Scientist: How can a small protein grip a surface where charges, exposed backbone and greasy side chains lie close together? Every polar group it covers gives up water and needs a new partner. The target is hydroxyacylglutathione hydrolase from Anaerococcus: MKINFIRAFEDNYIWTIEKENEVILIDPGEANPCFDYLKDKNLYAILLTHKHMDHVGGVKKLKEKFKDIRVYGPAETKNLNDITLKDKDEFEIFGYKFIVLKTNGHTEEHISYLVDGNLFCGDTIFSSGCGRVFTGDYQSSFDSVQKIKQLDKNILIYPAHEYTIDCIESSKRIIKDKIMDDAISEAKEKLSRSLPSLPTSVEKEFLINPFFMAKNLEEFKEFIKIKN

The starting minibinder is: MKKIREKLSKKYPPKMLEFLFELAEKINDPESLYKELGYSKEEAEKLAVEFMTDDDEEYVKLLKLAKEKMGLTDEEFEAAKNMKNLRKYLIR

The two are predicted to dock like this:
């Protein structure tokens, strides 16, 4: 499967899934970078993970220019969606089978997309971190991380923000292993070449992500406190 | 991200900076902001769609509504307006 990225705002990634000249955009929070990317390509669909403006803000302008596209999203984006998705829903685009996971906690109805060994997780987790729990529902955030941990270890993870170095640095307050220094060096090398530090993997996050190591909700909440 | 916050701390007093980040979080979730301002869930959902855009004009419109409904000072309004897209300063 061909995956690329579009940079938006300060640290957002709009991930793309592409087949030939057809493009799927994931969380297009800003339209203009998408227009630049799409000058010689066709927009086929938009997939939304959650309702925050930096993930949905480009949808209206994109639909105005590409009138026949379908927008897929969770219940909380229903007023933008052509197709509203629930946990465990399945759909097919370009012969790829997409599986929806409800990964709420950051927002009430946040979803992730699993396709061809790739997880597009929005703001559920970051490399060496997790999304802020704006809902106050820490149990749901903990459960969402457990769902991701249960995936095959080789699954690649595509968070929506470039927080890798900042998250690893704060996670060193919890994980006292030189693997964290190696992870920072690897991320810095990629970023110095104008490449994303992402994707990561389920396997890698077991080594560098405290939230993959939390035994229970109480420890999960304590790690949030320590990293703040 | 820390570098951006450090840069802003040289330009704005701590209390103004705290206000700007709090406002940025509110406008990044317009549905929740409208509900906080007293709109019903159904009306908040509809109004949020109207302001779900990356357009500078729509940002200013939302900011004017926040000024009126939240009682922002002229100084607070001008600071938020000059930053244009406060969403890029949020940490998720």
């Amino acid at each position: 499967m061909k995956i690329n990225f579009i940079r938006a705002f300060e640290d957002n990634y709009i991930w793309t899934i592409e087949k030939e000249n057809e493009v799927i955009l994931i969380d297009p929070g800003e339209a203009n970078p998408c227009f630049d990317y799409l000058k010689d390509k066709n927009l086929y669909a938009i997939l939304l993970t959650h309702k925050h403006m930096d993930h949905v803000g480009g949808v209206k302008k994109l639909k105005e220019k590409f009138k026949d596209i379908r927008v897929y999203g969770p219940a909380e984006t229903k007023n933008l969606n052509d197709i509203t998705l629930k946990d465990k829903d399945e759909f097919e685009i370009f012969g790829y089978k997409f599986i929806v996971l409800k990964t709420n906690g950051h927002t009430e109805e946040h979803i992730s997309y699993l396709v061809d060994g790739n997880l597009f997780c929005g703001d559920t987790i970051f490399s060496s971190g997790c999304g802020r729990v704006f809902t106050g529902d820490y149990q749901s955030s903990f459960d969402s991380v457990q769902k991701i941990k249960q995936l095959d270890k080789n699954i690649l993870i595509y968070p929506a923000h470039e927080y890798t170095i900042d998250c690893i640095e704060s996670s060193k307050r919890i994980i006292k292993d030189k693997i964290m220094d190696d992870a920072i060096s690897e991320a810095k090398e990629k970023l110095s070449r104008s490449l994303p530090s992402l994707p990561t993997s389920v396997e890698k996050e077991f080594l560098i992500n405290p939230f993959f190591m939390a035994k229970n909700l109480e420890e999960f909440k304590e790690f949030i406190k320590i990293k703040n | 991200m820390k570098k951006i916050r450090e840069k802003l701390s040289k330009k704005y007093p701590p209390k103004m900076l705290e206000f700007l980040f709090e406002l940025a979080e509110k406008i990044n979730d317009p549905e929740s902001l409208y509900k906080e301002l007293g709109y019903s869930k159904e009306e908040a959902e509809k109004l949020a769609v109207e302001f779900m855009t990356d357009d500078d004009e729509e940002y200013v419109k939302l900011l004017k509504l926040a000024k009126e409904k939240m009682g922002l000072t002229d100084e607070e309004f001008e600071a938020a307006k000059n930053m244009k897209n406060l969403r890029k300063y949020l940490i998720r």

Colleague: All the structures and outcomes here are computed, not measured. Each step makes replacements in the incumbent, the best binder so far, and only improvements carry forward.

Scientist: Take I4→M/E45→Y. Binder I4 rests against target E10, and binder E45 forms a salt bridge with target K78. Would this change binding?

Colleague: Yes, predicted binding is far weaker, with no reliable placement on the target. Tyrosine cannot keep the salt bridge, but either replacement could be responsible.

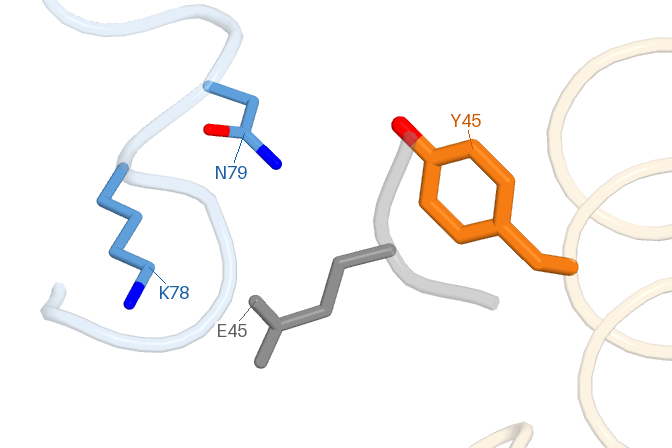
E45→Y overlaid on the earlier pose near target K78 and N79, with the old side chain gray, the new one orange and target residues blue. The close-ups each come from a single predicted structure, whose polar contacts are dashed; the text counts only contacts that most of the models share.

Scientist: In I4→F/F51→H/D54→L/N85→L, binder I4 meets target E10, F51 grazes target M53, and N85 has no steady partner. Binder D54 hydrogen-bonds to the target backbone at A31 and G57 and pairs with target K61. Does affinity rise or fall?

Colleague: Predicted affinity falls sharply, and the pose becomes uncertain. Leucine lacks aspartate's charge and hydrogen-bonding side chain, a plausible cost, though no replacement is isolated.

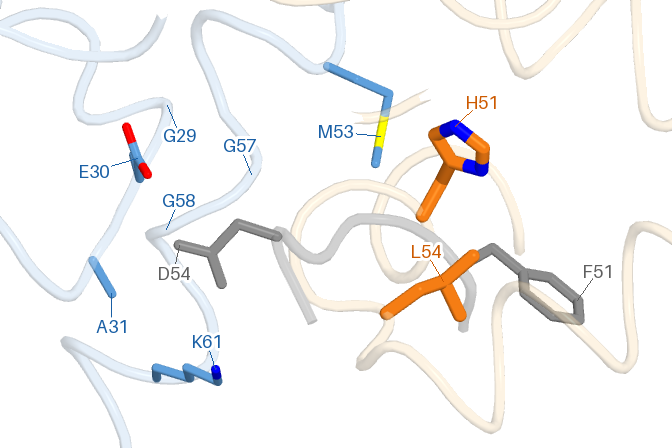
D54→L and F51→H overlaid on the earlier pose near target A31, M53, G57 and K61.

Scientist: Binder N28 hydrogen-bonds to the backbone of target M53 and D54, and to that aspartate's side chain. Binder L90 makes a backbone hydrogen bond with target Y163. Is N28→S/L90→F beneficial?

Colleague: No, it is predicted to be very detrimental, leaving no dependable pose. Serine may be too short for asparagine's network, though the phenylalanine could also contribute.

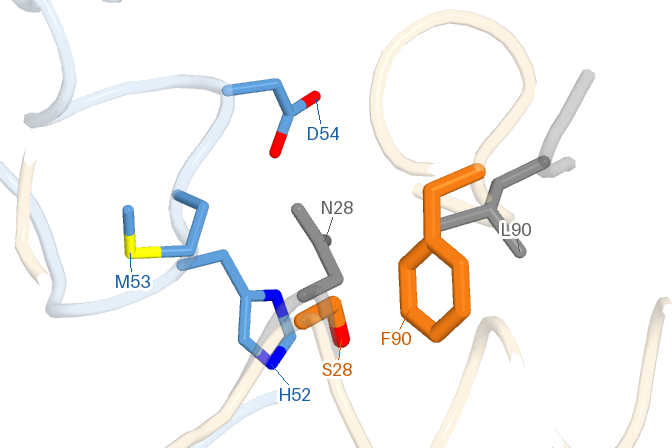
N28→S and L90→F with target H52, M53 and D54.

Scientist: What does Y34→L/V49→H do to affinity? Binder Y34 makes no lasting contact, while V49 lies against target N79.

Colleague: It raises predicted affinity, and both join the incumbent. Binder H49 keeps the N79 contact and adds packing and a backbone hydrogen bond with target K60. Binder D54 also packs against target K61, while binder D29 loses target H52. Histidine's longer, polar side chain may suit this polar patch, but L34, still without a partner, could help indirectly.

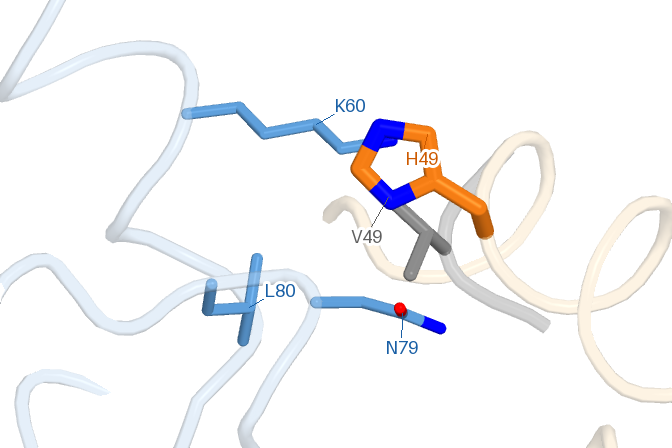
V49→H with target K60, N79 and L80.

Scientist: Binder E6 has no steady hold on the target. Would E6→K alter binding?

Colleague: No, predicted binding is essentially the same, so E6 stays. Lysine finds no partner either, probably why reversing the charge matters little.

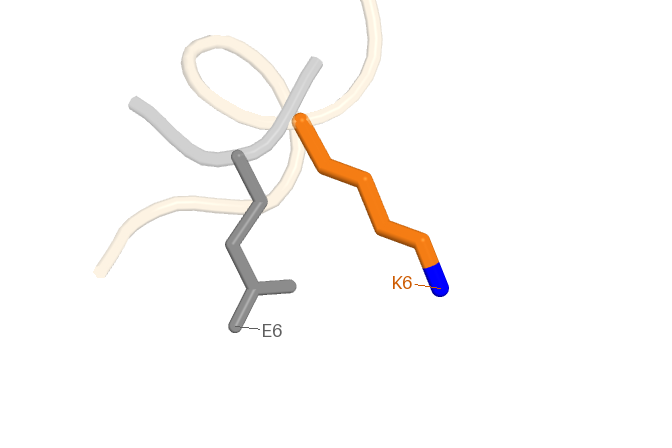
E6→K, with no target residue close enough to draw.

Scientist: Consider M1→D/E25→Q/N28→K/D55→Y. Binder M1 touches target Y163, E25 pairs with target R132, N28 holds its network, and D55 brushes target K61. Is affinity gained or lost?

Colleague: Much is lost in the prediction, and no convincing pose remains. Glutamine gives up a salt bridge and lysine cannot reproduce asparagine's amide bonding, so there are several suspects.

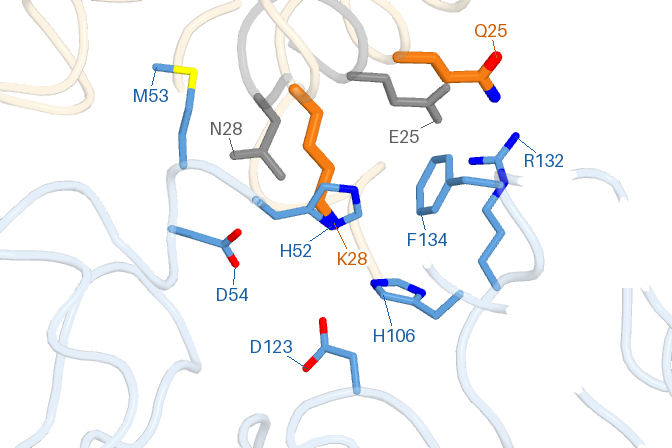
N28→K and E25→Q with target H52, M53, D54 and R132.

Scientist: In K11→Y/K15→E/S32→N/V60→I, only binder S32 reaches the target, just skimming its K51. Does this set help?

Colleague: Yes, it is predicted to help, and all four carry forward. None of the new residues touches the target steadily, so contacts don't explain the gain.

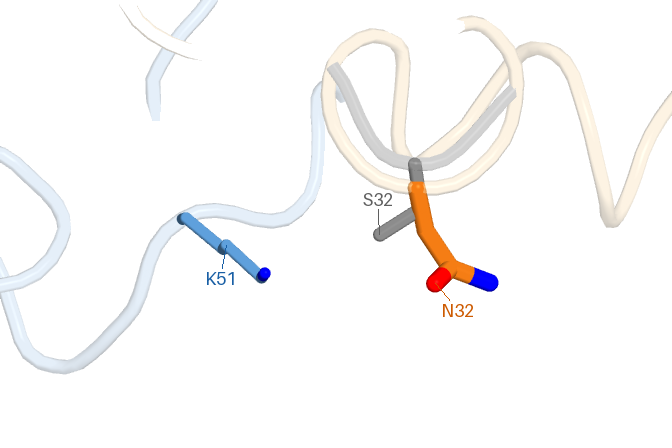
S32→N with target K51.

Scientist: Binder N85 now lightly touches target F9. What does N85→L alone do?

Colleague: It raises modelled affinity and enters the incumbent. Leucine has no steady target contact, but the pose shifts. Binder R87 leaves target F9 and forms a salt bridge with target E10, binder I91 settles against F9, and binder N28 packs against target M53. The benefit seems indirect, and was presumably outweighed when this replacement came with others earlier.

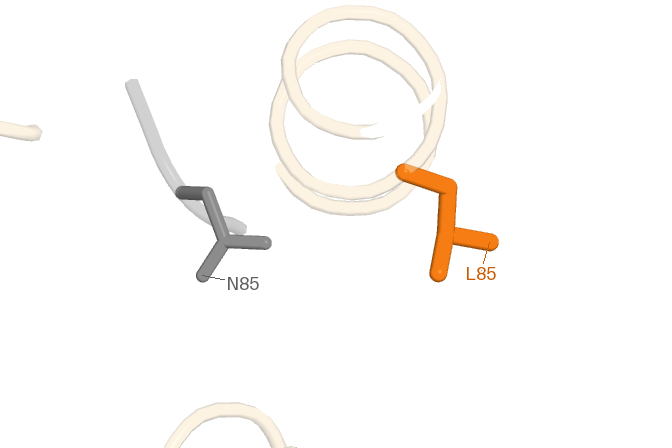
N85→L with the old binder overlaid on the new pose and no target residue close enough to draw.

Scientist: Binder T53 only grazes target M53, G57, K60 and K61. Would T53→N make any difference?

Colleague: Yes, predicted binding is far weaker. Asparagine keeps those faint contacts except K61, which hardly explains so large a loss. Perhaps branched threonine shapes the loop carrying binder M52 and D54.

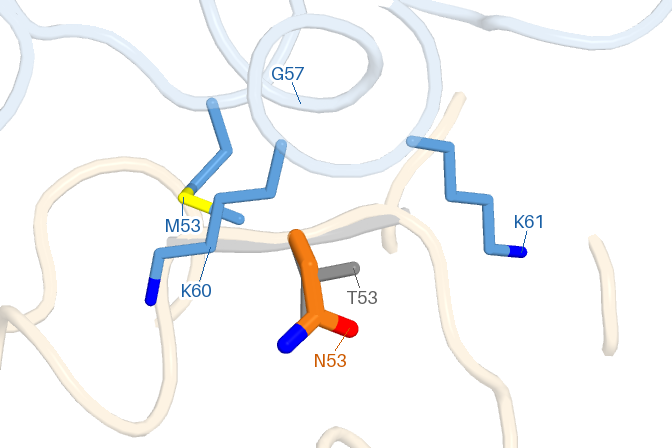
T53→N with target M53, G57, K60 and K61.

Scientist: Next is K2→L/N28→G/E45→M/E50→Q. Binder K2 pairs with target D166, N28 bonds to target M53 and D54, E45 engages target K78 and N79, and E50 brushes target K60. Does affinity go up or down?

Colleague: Far down in the prediction, with no trustworthy pose. Two salt bridges and the asparagine side chain go at once, so their costs cannot be separated.

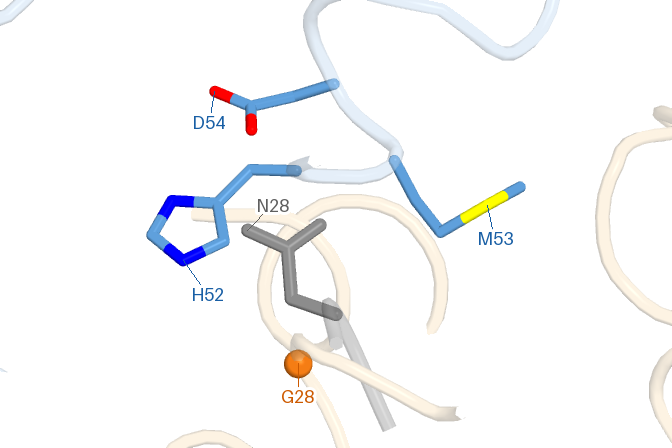
N28→G overlaid on the earlier pose near target H52, M53 and D54.

Scientist: Is K2→R/E45→K/F51→V/I91→F an advantage? Binder K2 and E45 hold those same salt bridges, F51 skims target M53, and I91 lies against target F9 and E10.

Colleague: No, it is predicted to be detrimental. Binder R2 keeps target D166 and adds a backbone hydrogen bond, and V51 still skims M53. But binder K45 loses target K78, and F91 loses target F9. Those losses may outweigh the gains, which include extra packing by binder M52 and D54.

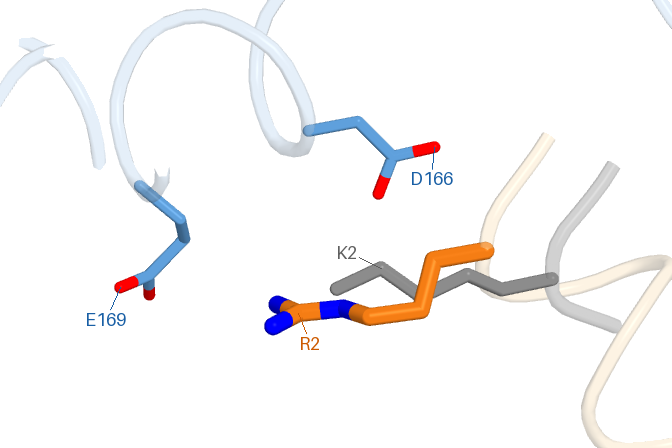
K2→R with target D166 and E169.

Scientist: What does E50→K/D54→Y do? Binder E50 is marginally in touch with target K60, and binder D54 holds target A31, G57 and K61.

Colleague: It greatly lowers predicted affinity. Tyrosine packs against target F9, M53 and G57 and keeps the backbone bond to G57, but loses A31 and K61. Binder K50 has no partner, H49 loses its hydrogen bond, R87 loses its salt bridge, and K35 comes near the like-charged target K51. Added packing apparently cannot repay the polar losses, though either replacement may contribute.

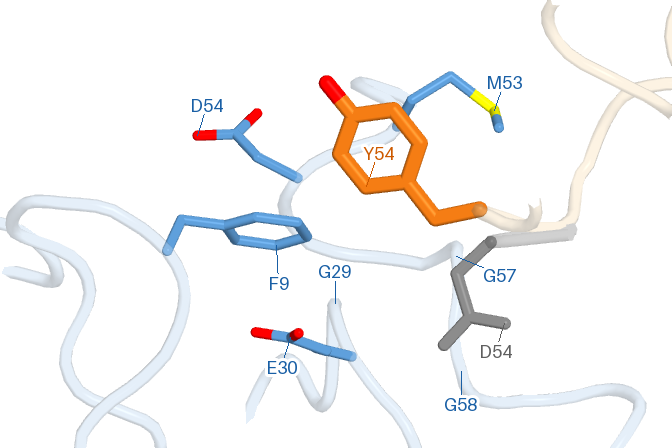
D54→Y with target F9, E30, M53 and G57.

Scientist: N28→F/D54→N/D55→N/I91→M alters both binder hydrogen-bond networks, D55's slight contact with target K61, and I91's packing on target F9 and E10. Would binding differ?

Colleague: Yes, it is expected to be far weaker, with the placement unresolved. Phenylalanine's ring cannot replace the amide's bonds and N54 lacks the charge for target K61, but neither is tested alone.

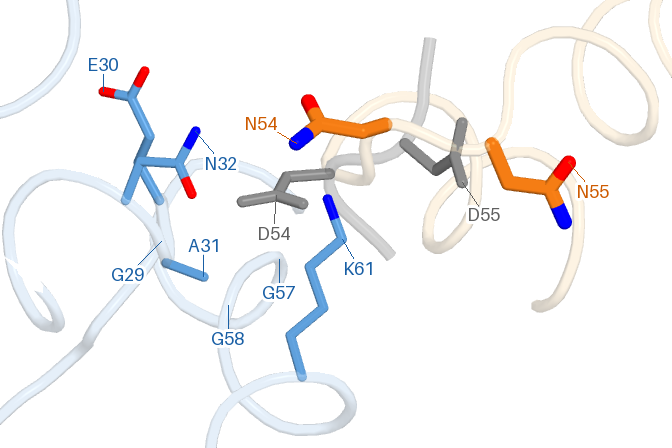
D54→N and D55→N overlaid on the earlier pose near target A31, G57 and K61.

Scientist: Binder D29 lies against target K51 and H52, pairing with the lysine. Does D29→F/D54→Y/D55→M/I91→V, which also changes three of the positions just discussed, gain or lose affinity?

Colleague: It loses heavily in the prediction and has no credible pose. Removing three carboxylates near target lysines is a likely cause, although V91 may matter too.

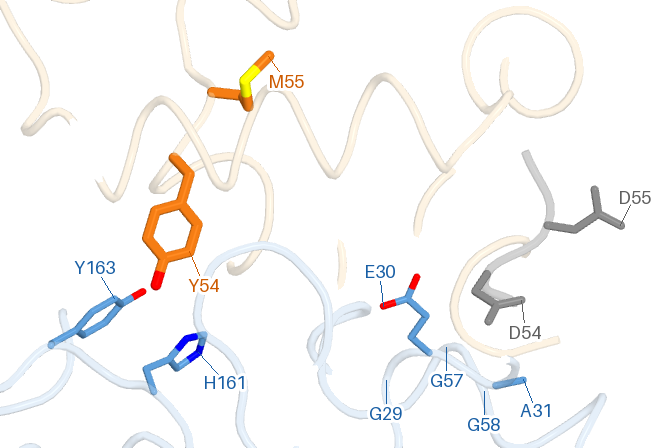
D54→Y and D55→M overlaid on the earlier pose near target E30, A31 and G57.

Scientist: In M1→R/I27→A/D29→E/M52→P, binder M1 grazes target D11, I27 grazes target M53, D29 pairs with target K51, and M52 nestles against target M53 and L80. Is this beneficial?

Colleague: No, it is predicted to be severely detrimental, with no settled pose. Glutamate keeps the charge but changes its reach, while proline shortens a greasy contact and constrains the loop. The cause remains open.

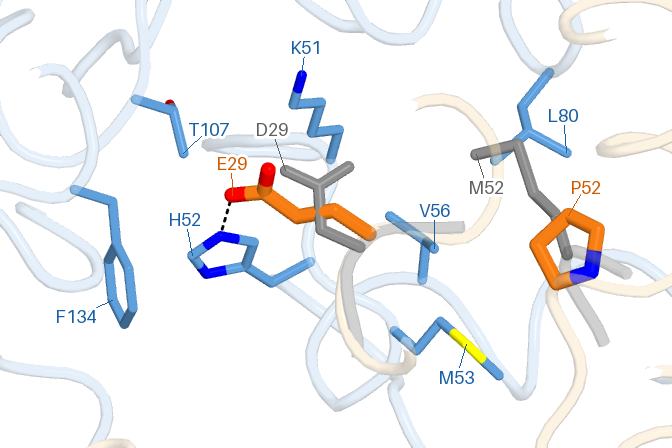
D29→E and M52→P with target K51, H52, M53 and L80.

Scientist: Binder P30 sits against target M53. What does P30→K do to affinity?

Colleague: It sharply lowers predicted affinity, and the binder cannot be placed reliably. Proline probably both steadies the start of its helix and offers methionine a compact nonpolar face, roles that flexible, charged lysine fills poorly.

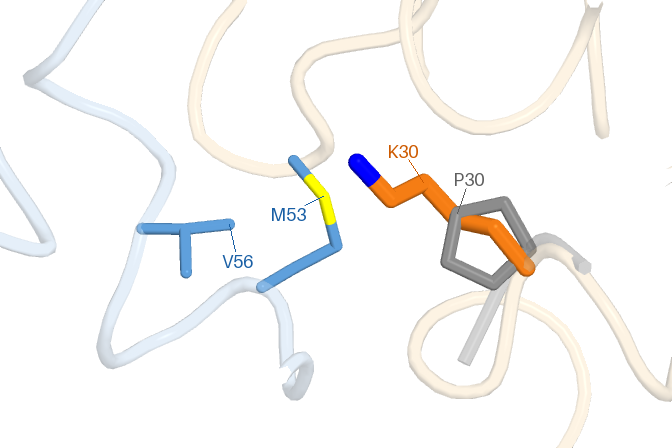
P30→K overlaid on the earlier pose near target M53 and V56.

Scientist: Which design is best overall, and what does this target want?

Colleague: The best carries K11→Y/K15→E/S32→N/Y34→L/V49→H/V60→I/N85→L and is predicted to bind far better than the start, with a confident interface: MKKIREKLSKYYPPEMLEFLFELAEKINDPENLLKELGYSKEEAEKLAHEFMTDDDEEYIKLLKLAKEKMGLTDEEFEAAKNMKLLRKYLIR

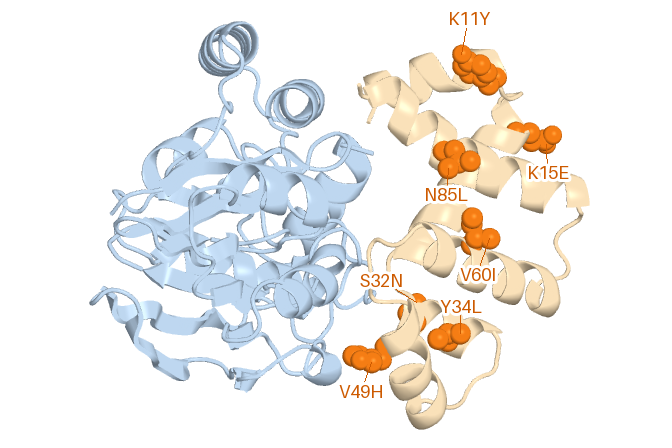
The final complex, with the target pale blue, the binder pale orange and side chains that differ from the start as orange spheres.

Colleague: The predictions favor small polar side chains against exposed target backbone: binder N28 at target M53 and D54, and binder D54 at target A31 and G57. They favor nonpolar packing from binder P30 and M52 around target M53, and from binder I4 and I91 near target E10, with binder H49 reaching target K60 and N79. Complementary charges complete the interface: binder K2, E25, D29, E45, D54 and R87 meet target D166, R132, K51, K78, K61 and E10, respectively.

They disfavor lysine at binder position 30 and asparagine at 53, each tested alone. Replacing binder N28, D29, E45 or D54 also looks risky, though that evidence comes from combined replacements. The modelled gains leave these anchors in place and mostly involve residues with little direct target contact, such as binder L85.